Researcher: The target is a bacterial protein of the nuclear transport factor 2 family: MNKTLIRKFVDDVLVGKNRAALESYYNGDQYIQHNPLFSDGVSSLKQALTAAGQGASFGYDQVHMVLGEGNFVLVVSELKSPKGTSAAVYDLFRVENGKIAEHWDVVQEIPAKTEWKNTNGKF

The starting nanobody, numbered sequentially like the target, is: QVQLVESGGGLVQAGGSLRLSCAASGFTVRRDNMAWYRQAPGKEREWVAAIFWISFFTKYADSVKGRFTISRDNAKNTVYLQMNSLKPEDTAVYYCYVYIDGDYWGQGTQVTVSA

This is the structural model for those sequences.
Amino acid sequence: MNKTLIRKFVDDVLVGKNRAALESYYNGDQYIQHNPLFSDGVSSLKQALTAAGQGASFGYDQVHMVLGEGNFVLVVSELKSPKGTSAAVYDLFRVENGKIAEHWDVVQEIPAKTEWKNTNGKF
Amino acid sequence: QVQLVESGGGLVQAGGSLRLSCAASGFTVRRDNMAWYRQAPGKEREWVAAIFWISFFTKYADSVKGRFTISRDNAKNTVYLQMNSLKPEDTAVYYCYVYIDGDYWGQGTQVTVSA
Repeated sequence: MNKTLIRKFVDDVLVGKNRAALESYYNGDQYIQHNPLFSDGVSSLKQALTAAGQGASFGYDQVHMVLGEGNFVLVVSELKSPKGTSAAVYDLFRVENGKIAEHWDVVQEIPAKTEWKNTNGKF
Repeated sequence: QVQLVESGGGLVQAGGSLRLSCAASGFTVRRDNMAWYRQAPGKEREWVAAIFWISFFTKYADSVKGRFTISRDNAKNTVYLQMNSLKPEDTAVYYCYVYIDGDYWGQGTQVTVSA
């Protein structure tokens, strides 16, 4: 149930299929954010997701894994740049009463393939 | 109050380079997605490049890929557009853009590329 909720949220909001649904996943501004670049509350998330004009918007390119344990859900996603570089994005969510209550993330740029010592990649 | 002030435009020969600056005030460029647009005479304003709150994540229009680079200096609260290998087709007024609680545009800076 928590994994299904978070997968739908990621598709709607972070991949960007239906951003109008954003506030339905939260209990108002009762949302604790651990990314130090943003304030608590859904209003700060809305700013982070706002498109940079007509030609571009922020959005994940692929969700690779969704893992759940109790009230926590981890989502592992890929974010590609036009220059061919990618990032791995790990989003950890805490769900409370069917709403997203808390969020942590790690974003790491993936090194160029010529630097890799294995062939497995980040996913 | 949100303000965007572009500078660095001018006249340059084809093949040359210019760097545009967009000085921002009333918000922090680090947290906001920002873009450059341009408008040539008789044409609609078109998107050129974007930079996102994830600092390495940038996007470009196909017509400028490999020639233009958008970047950000958080200490100066400024976004840049480095334009290399300029072509006459790049001649336009260039605008800096951000959306916060509405659309905000700079005044524009003219770039003219002579053959």

Modeller: Every structure and binding effect here is computed, not measured.

Researcher: Step 1 makes I54F and F57G in the binder's CDR2 loop. Ile54 contacts target Phe58 and Val107, and Phe57 contacts target Phe58, Leu79 and Lys80. What is the predicted effect on binding?

Modeller: Decline. No reliable pose emerges. Glycine removes a large hydrophobic side chain, and a ring at 54 may fit poorly.

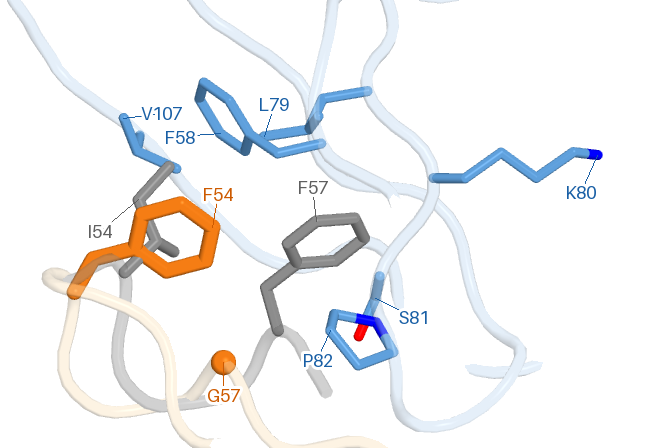
I54F and F57G near target Phe58, Leu79 and Val107, with old side chains gray, new ones orange and target residues blue. Only one of the repeated predictions is pictured each time, with dashes for its possible hydrogen bonds; only those that persist from model to model count as bonds in the text.

Researcher: Step 2 tries F52L, W53I and F57V. Binder Phe52 rests on target Ala56, Ser57 and Phe58, Trp53 on target Phe38, and Phe57 is as before. A predicted gain or loss?

Modeller: A loss, with no dependable pose. The replacements are hydrophobic but smaller, so they may leave gaps.

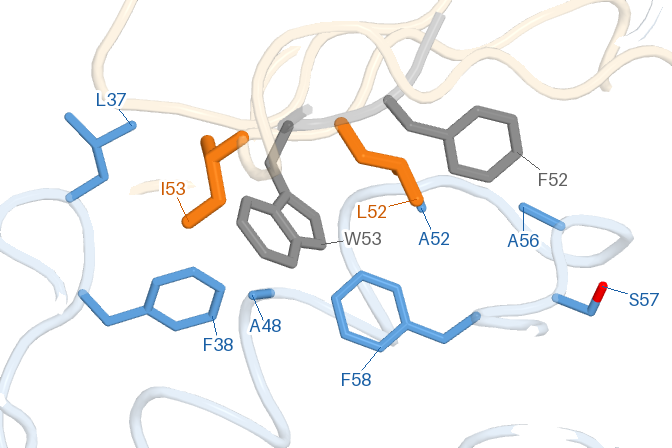
W53I and F52L near target Phe38, Ala56 and Phe58.

Researcher: Step 3 pairs W53P, replacing the ring against target Phe38, with Y99P in CDR3, where tyrosine grazes target Gln47 and Thr50. Is stronger binding likely?

Modeller: No, it probably weakens, and the pose is uncertain. Prolines could distort either loop, besides removing aromatic surface.

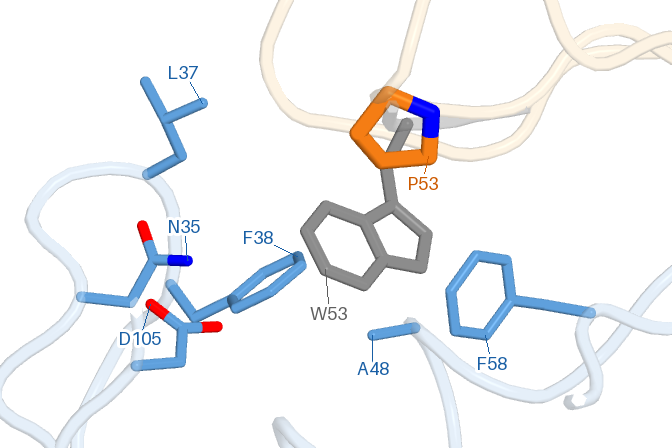
W53P near target Phe38, Ala48 and Phe58.

Researcher: Step 4 is R30Y and I54Y. CDR1's Arg30 leans on target Leu37, and Ile54 on target Phe58 and Val107. A colleague expects poorer binding than the working design's. Do you?

Modeller: Yes, that is the prediction, with no clear pose. Both rings tried at 54 accompany declines, hinting at limited room, though neither comes alone.

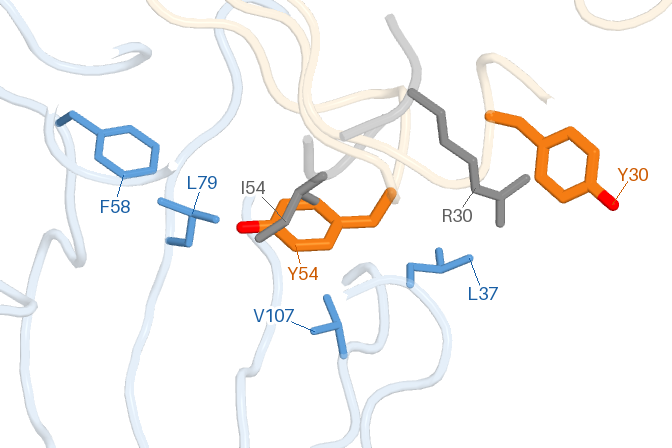
I54Y and R30Y near target Leu37, Phe58 and Val107.

Researcher: Step 5 combines F57H, beside target Phe58, Leu79 and Lys80, with Y97K, where CDR3's tyrosine covers target Ala52 and Gly53. Your prediction?

Modeller: Decline. The binder has no convincing placement. Both substitutions bring polar groups to largely nonpolar contacts, which may be costly.

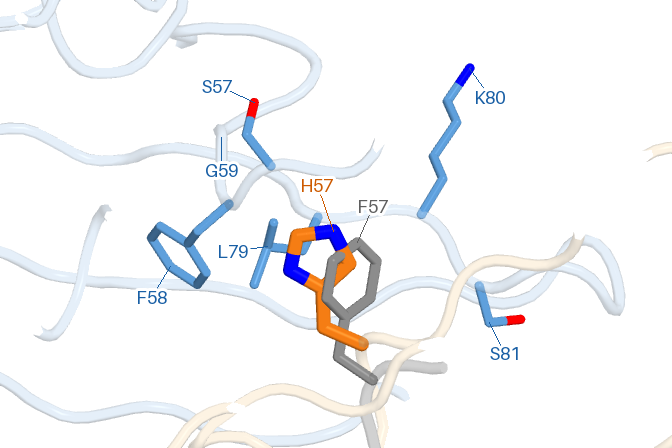
F57H near target Phe58, Leu79 and Lys80.

Researcher: Step 6 makes R31S, F56I and F57M. Binder Arg31 touches target Leu37, Phe56 touches target Ala87, Val107 and Glu109, and Phe57 touches target Phe58, Leu79 and Lys80. Would this be a gain or a loss?

Modeller: A predicted gain, so all three enter the working design. Ser31 keeps target Leu37, Ile56 meets target Leu79, Ser81 and Thr85 through Ala87, and Met57 lies on target Phe58, Gly59 and Leu79. Binder Ile54 also reaches target Leu79, though binder Lys59 loses a hydrogen bond. Slimmer hydrophobic side chains may settle better around that leucine, but no single substitution can take the credit.

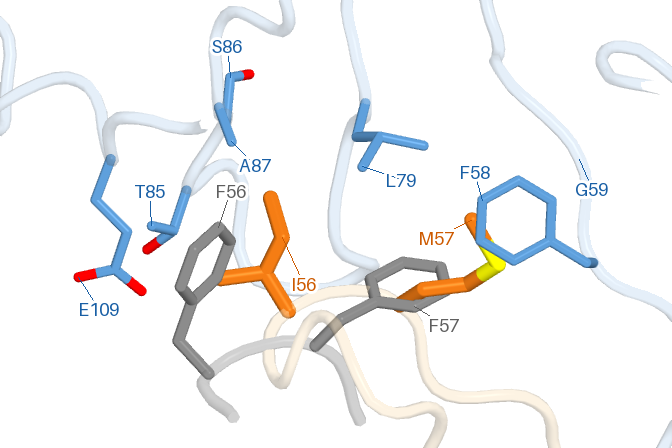
F56I and F57M near target Phe58, Leu79 and Ala87.

Researcher: Step 7 tries S31A, W53E and I100K. Binder Ser31 touches target Leu37, Trp53 now contacts target Phe38, Ala48 and Phe58, and CDR3's Ile100 brushes target Gln47. Is binding likely to strengthen?

Modeller: No, it probably weakens greatly, and no reliable pose remains. A charge in tryptophan's hydrophobic niche is my main suspect.

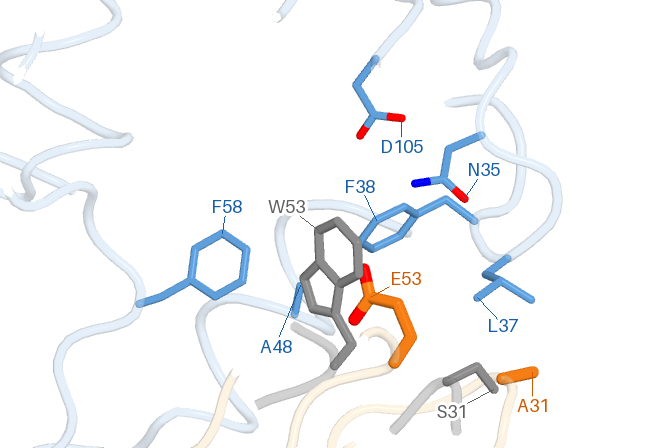
W53E and S31A near target Leu37, Phe38 and Phe58.

Researcher: Step 8 is Y97G and D101G in CDR3. Tyr97 rests on target Ala52, while Asp101 has no lasting contact. My colleague expects weaker binding. Is that so?

Modeller: No, predicted binding is much stronger, and both are kept. The glycines only skim target Ala52 and Gln47, respectively, but binder Asn33 gains a hydrogen bond to the target's Gln47 backbone and contacts with its Thr50 and Ala51. Removing bulk or charge may let this target segment sit closer.

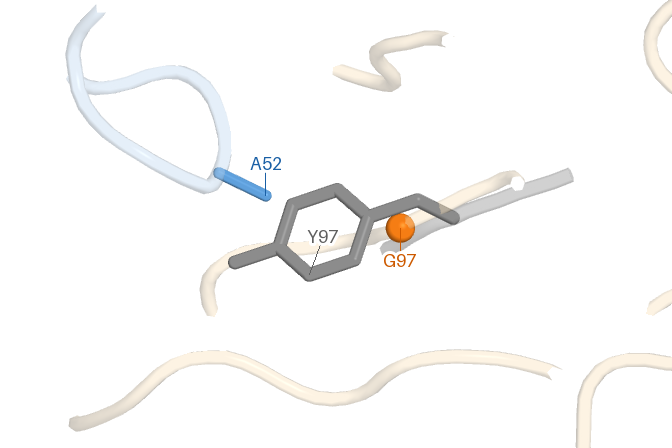
Y97G near target Ala52.

Researcher: Step 9 brings F52I, M57F and Y99P. Binder Phe52 contacts target Ala51 and Ala56 through Phe58, Met57 contacts target Phe58, Gly59 and Leu79, and Tyr99 now rests on target Gln47 and Thr50. The predicted effect, briefly?

Modeller: Steep decline, without a trustworthy pose. Three packing side chains change together, so the cause is unresolved.

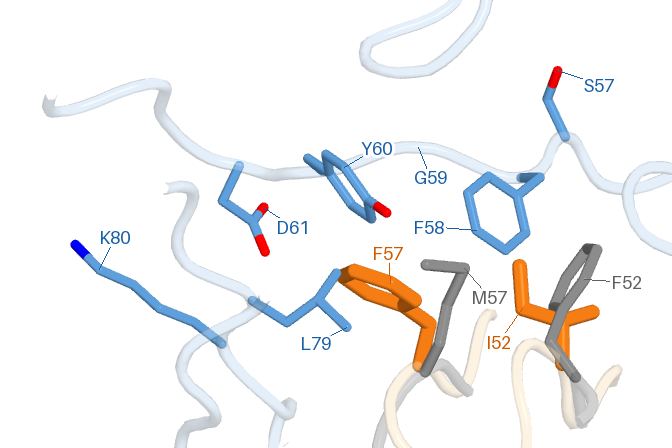
F52I and M57F, laid onto the earlier design's pose, near target Ser57, Phe58 and Leu79.

Researcher: Step 10 pairs S31T, beside target Leu37, with F52L, replacing the ring against target Ala51 and Ala56 through Phe58. A predicted gain or loss?

Modeller: A large loss, and the pose is uncertain. Leucine may be unable to reproduce the ring's broad, flat contact, although threonine could contribute.

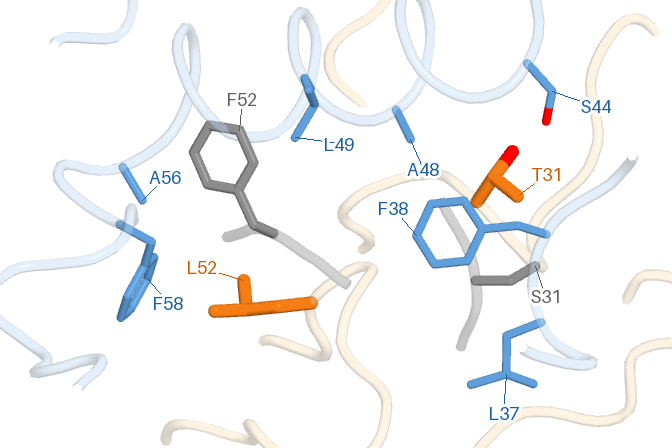
F52L and S31T near target Leu37, Ala56 and Phe58.

Researcher: Step 11 makes R30K, S31Y and I56F. Binder Arg30 and Ser31 share target Leu37, and Ile56 touches target Leu79, Thr85 through Ala87, and Glu109. Is tighter binding likely?

Modeller: No, it is probably far weaker, with no settled pose. The added rings may crowd the interface, though the starting design accommodates phenylalanine at 56.

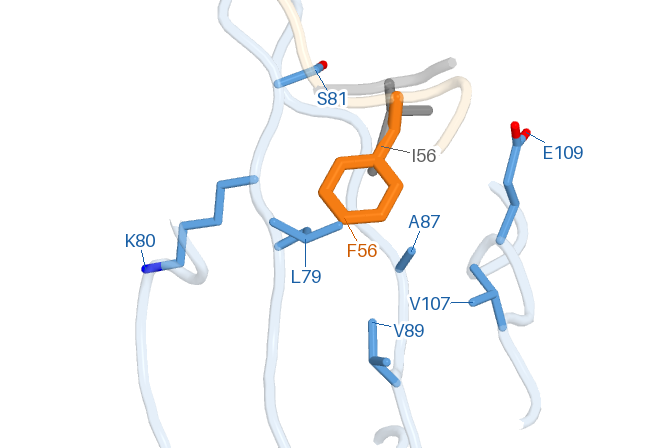
I56F, laid onto the earlier design's pose, near target Leu79, Ala87 and Glu109.

Researcher: Step 12 tries D32S, Y99N and G101R. Binder Asp32 and Gly101 graze target Gln47, and Tyr99 lies against target Gln47 and Thr50. Does the prediction support my colleague, who expects poorer binding?

Modeller: It does. Ser32 has no stable contact, Asn99 and Arg101 only brush the target, and binder Phe52 loses target Ala51. Losing the tyrosine's packing plausibly loosens this region.

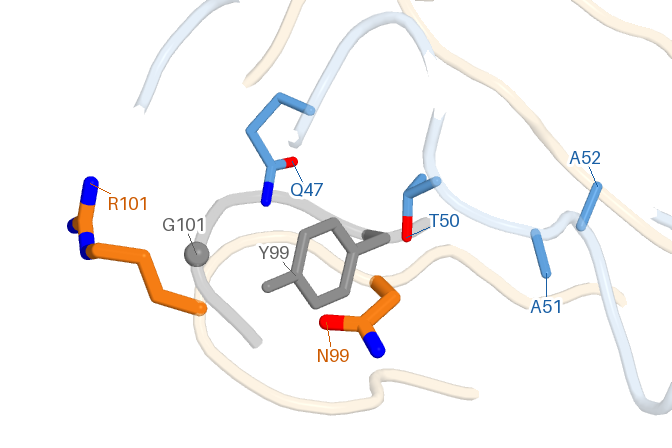
Y99N and G101R near target Gln47, Thr50 and Ala51.

Researcher: Step 13 is D32H and S55E. CDR1's Asp32 grazes target Gln47, and CDR2's Ser55 makes no regular contact. A verdict on the predicted effect?

Modeller: Improvement. Both join the working design. His32 hydrogen-bonds to target Gln47 and presses against it, while Glu55 still lacks a consistent contact. Histidine's polar ring is the likelier cause, though it is not isolated.

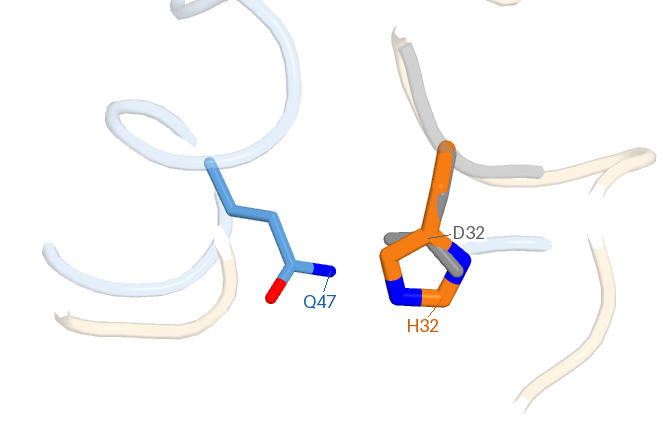
D32H near target Gln47.

Researcher: Step 14 combines H32M, replacing that partner of target Gln47, with A35Y, where CDR1's alanine skims target Ala51 and Ala52. Gain or loss?

Modeller: A large predicted loss. Tyr35 contacts target Ala52 and Gly53, and other new contacts form, but Met32 only grazes target Gln47. Binder Asn33 also loses its hold on target Gln47, Thr50 and Ala51. Tyrosine may wedge that segment away, while methionine cannot replace histidine's hydrogen bond.

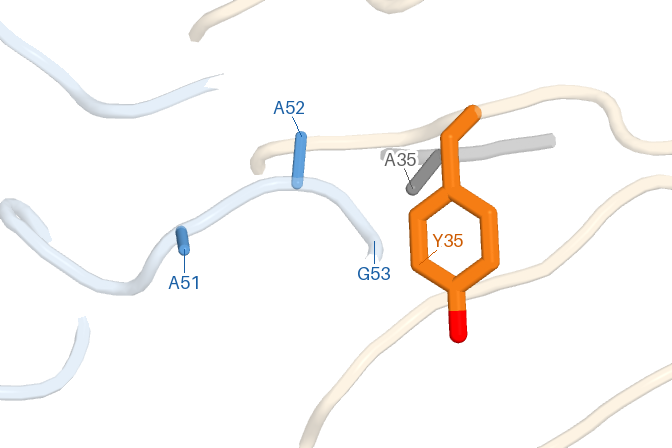
A35Y near target Ala51, Ala52 and Gly53.

Researcher: Step 15 makes N33E and F52M. CDR1's Asn33 hydrogen-bonds to the target backbone at Gln47, Ala48 and Thr50, and Phe52 covers target Ala51 and Ala56 through Phe58. Is this likely to strengthen binding?

Modeller: No, it probably weakens it sharply. Glu33 touches target Ala51 and Phe58 without those bonds, Met52 keeps only target Phe58, and binder Trp53 loses target Ala48 and Phe58. Unlike asparagine's amide, a carboxylate cannot donate hydrogen bonds to backbone carbonyls, which may explain much of this.

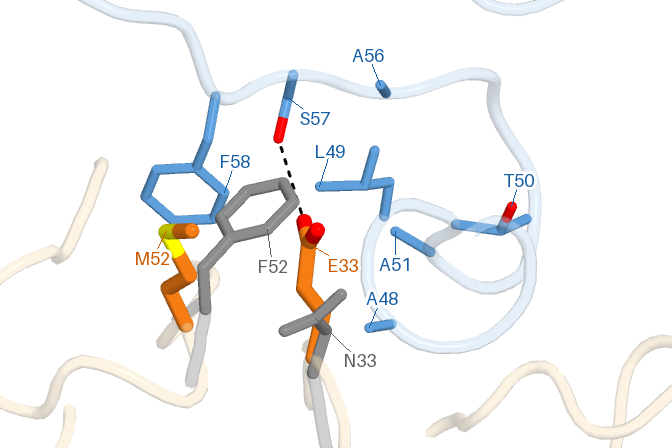
N33E and F52M near target Ala48, Thr50 and Phe58.

Researcher: Step 16 tries A35G and Y99E. Binder Ala35 skims target Ala51 and Ala52, and Tyr99 rests on target Gln47 and Thr50. My colleague expects weaker binding. Your view?

Modeller: The prediction agrees, by a wide margin. Gly35 has no lasting contact, Glu99 meets target Ala52 instead, and binder His32 and Phe52 each lose some packing. The tyrosine may help support its neighbours.

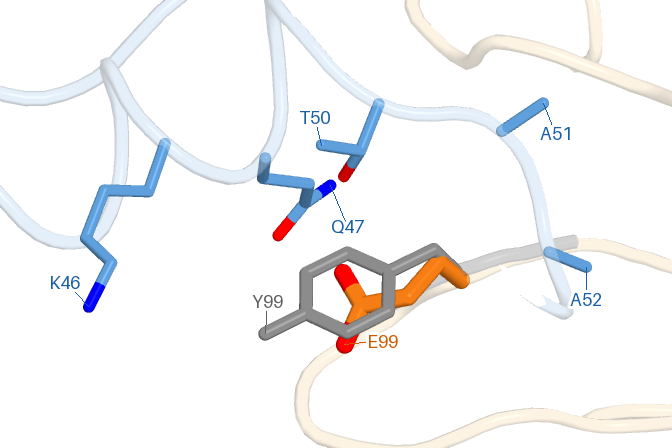
Y99E near target Gln47, Thr50 and Ala52.

Researcher: Step 17 is I54E and M57S. Both binder residues touch target Phe58 and Leu79, with Ile54 also reaching target Val107, and Met57 target Gly59 and Tyr60. Your prediction in brief?

Modeller: Marked decline, with no credible pose. A charge and a short polar side chain probably cover this hydrophobic patch poorly.

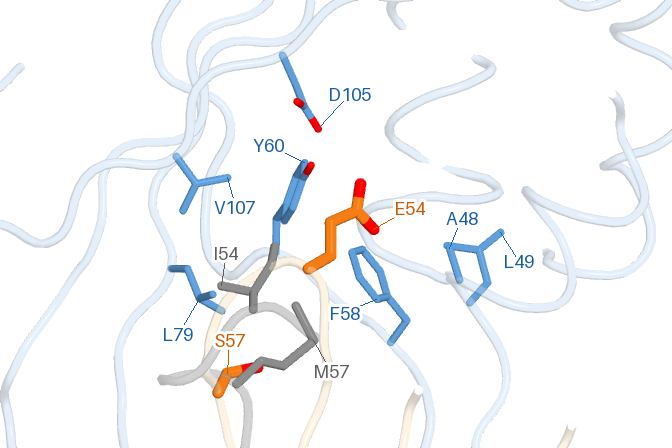
I54E and M57S, laid onto the earlier design's pose, near target Phe58, Leu79 and Val107.

Researcher: Step 18 pairs S31F, beside target Leu37, with G101R, where glycine brushes target Gln47. A predicted gain or loss?

Modeller: A loss. Phe31 keeps target Leu37 and Arg101's backbone hydrogen-bonds to target Gln47, but binder His32 stops packing there. Extra bulk may displace the histidine, though the contacts leave the cause uncertain.

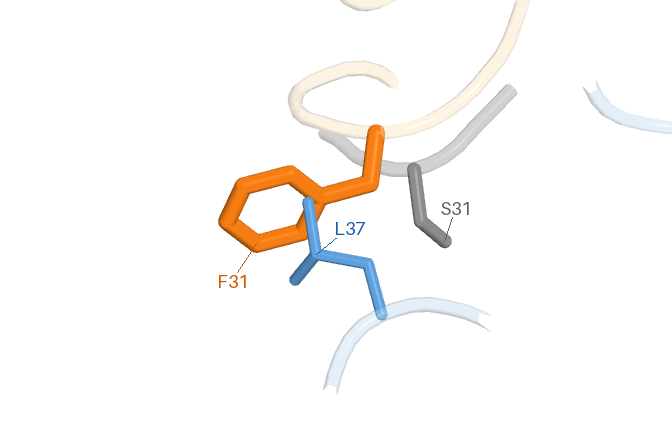
S31F near target Leu37.

Researcher: Which design is best overall?

Modeller: The one from step 13, carrying R31S, D32H, S55E, F56I, F57M, Y97G and D101G. Its interface is confidently modelled, and its predicted binding is far better than the start's. Its sequence is: QVQLVESGGGLVQAGGSLRLSCAASGFTVRSHNMAWYRQAPGKEREWVAAIFWIEIMTKYADSVKGRFTISRDNAKNTVYLQMNSLKPEDTAVYYCGVYIGGDYWGQGTQVTVSA

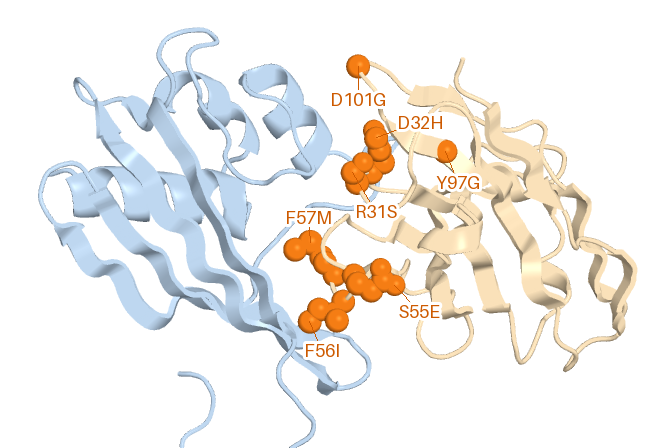
The final complex, with the target pale blue, the binder pale orange and side chains that differ from the start as orange spheres.

Researcher: What does this target want from a binder?

Modeller: The predictions favor hydrophobic CDR2 coverage of target Phe38, Phe58, Leu79, Ala87 and Val107, with aromatic rings at binder 52 and 53, isoleucines at 54 and 56, and methionine at 57. Along target Gln47 through Ala51, they favor asparagine at binder 33 for backbone hydrogen bonds, histidine at 32 and tyrosine at 99. Binder Arg30 and Ser31 cover target Leu37, while framework Tyr37, Trp47 and Trp105 cradle the target's Ala52 to Ala56 loop, which seems to need room: alanine at binder 35 and glycines at 97 and 101.

They disfavor charges on the hydrophobic patch, shrinking the rings at binder 52, 53 or 99, and adding bulk at 31, 35, 54 or 101. Every step changes several residues, so each preference remains an inference.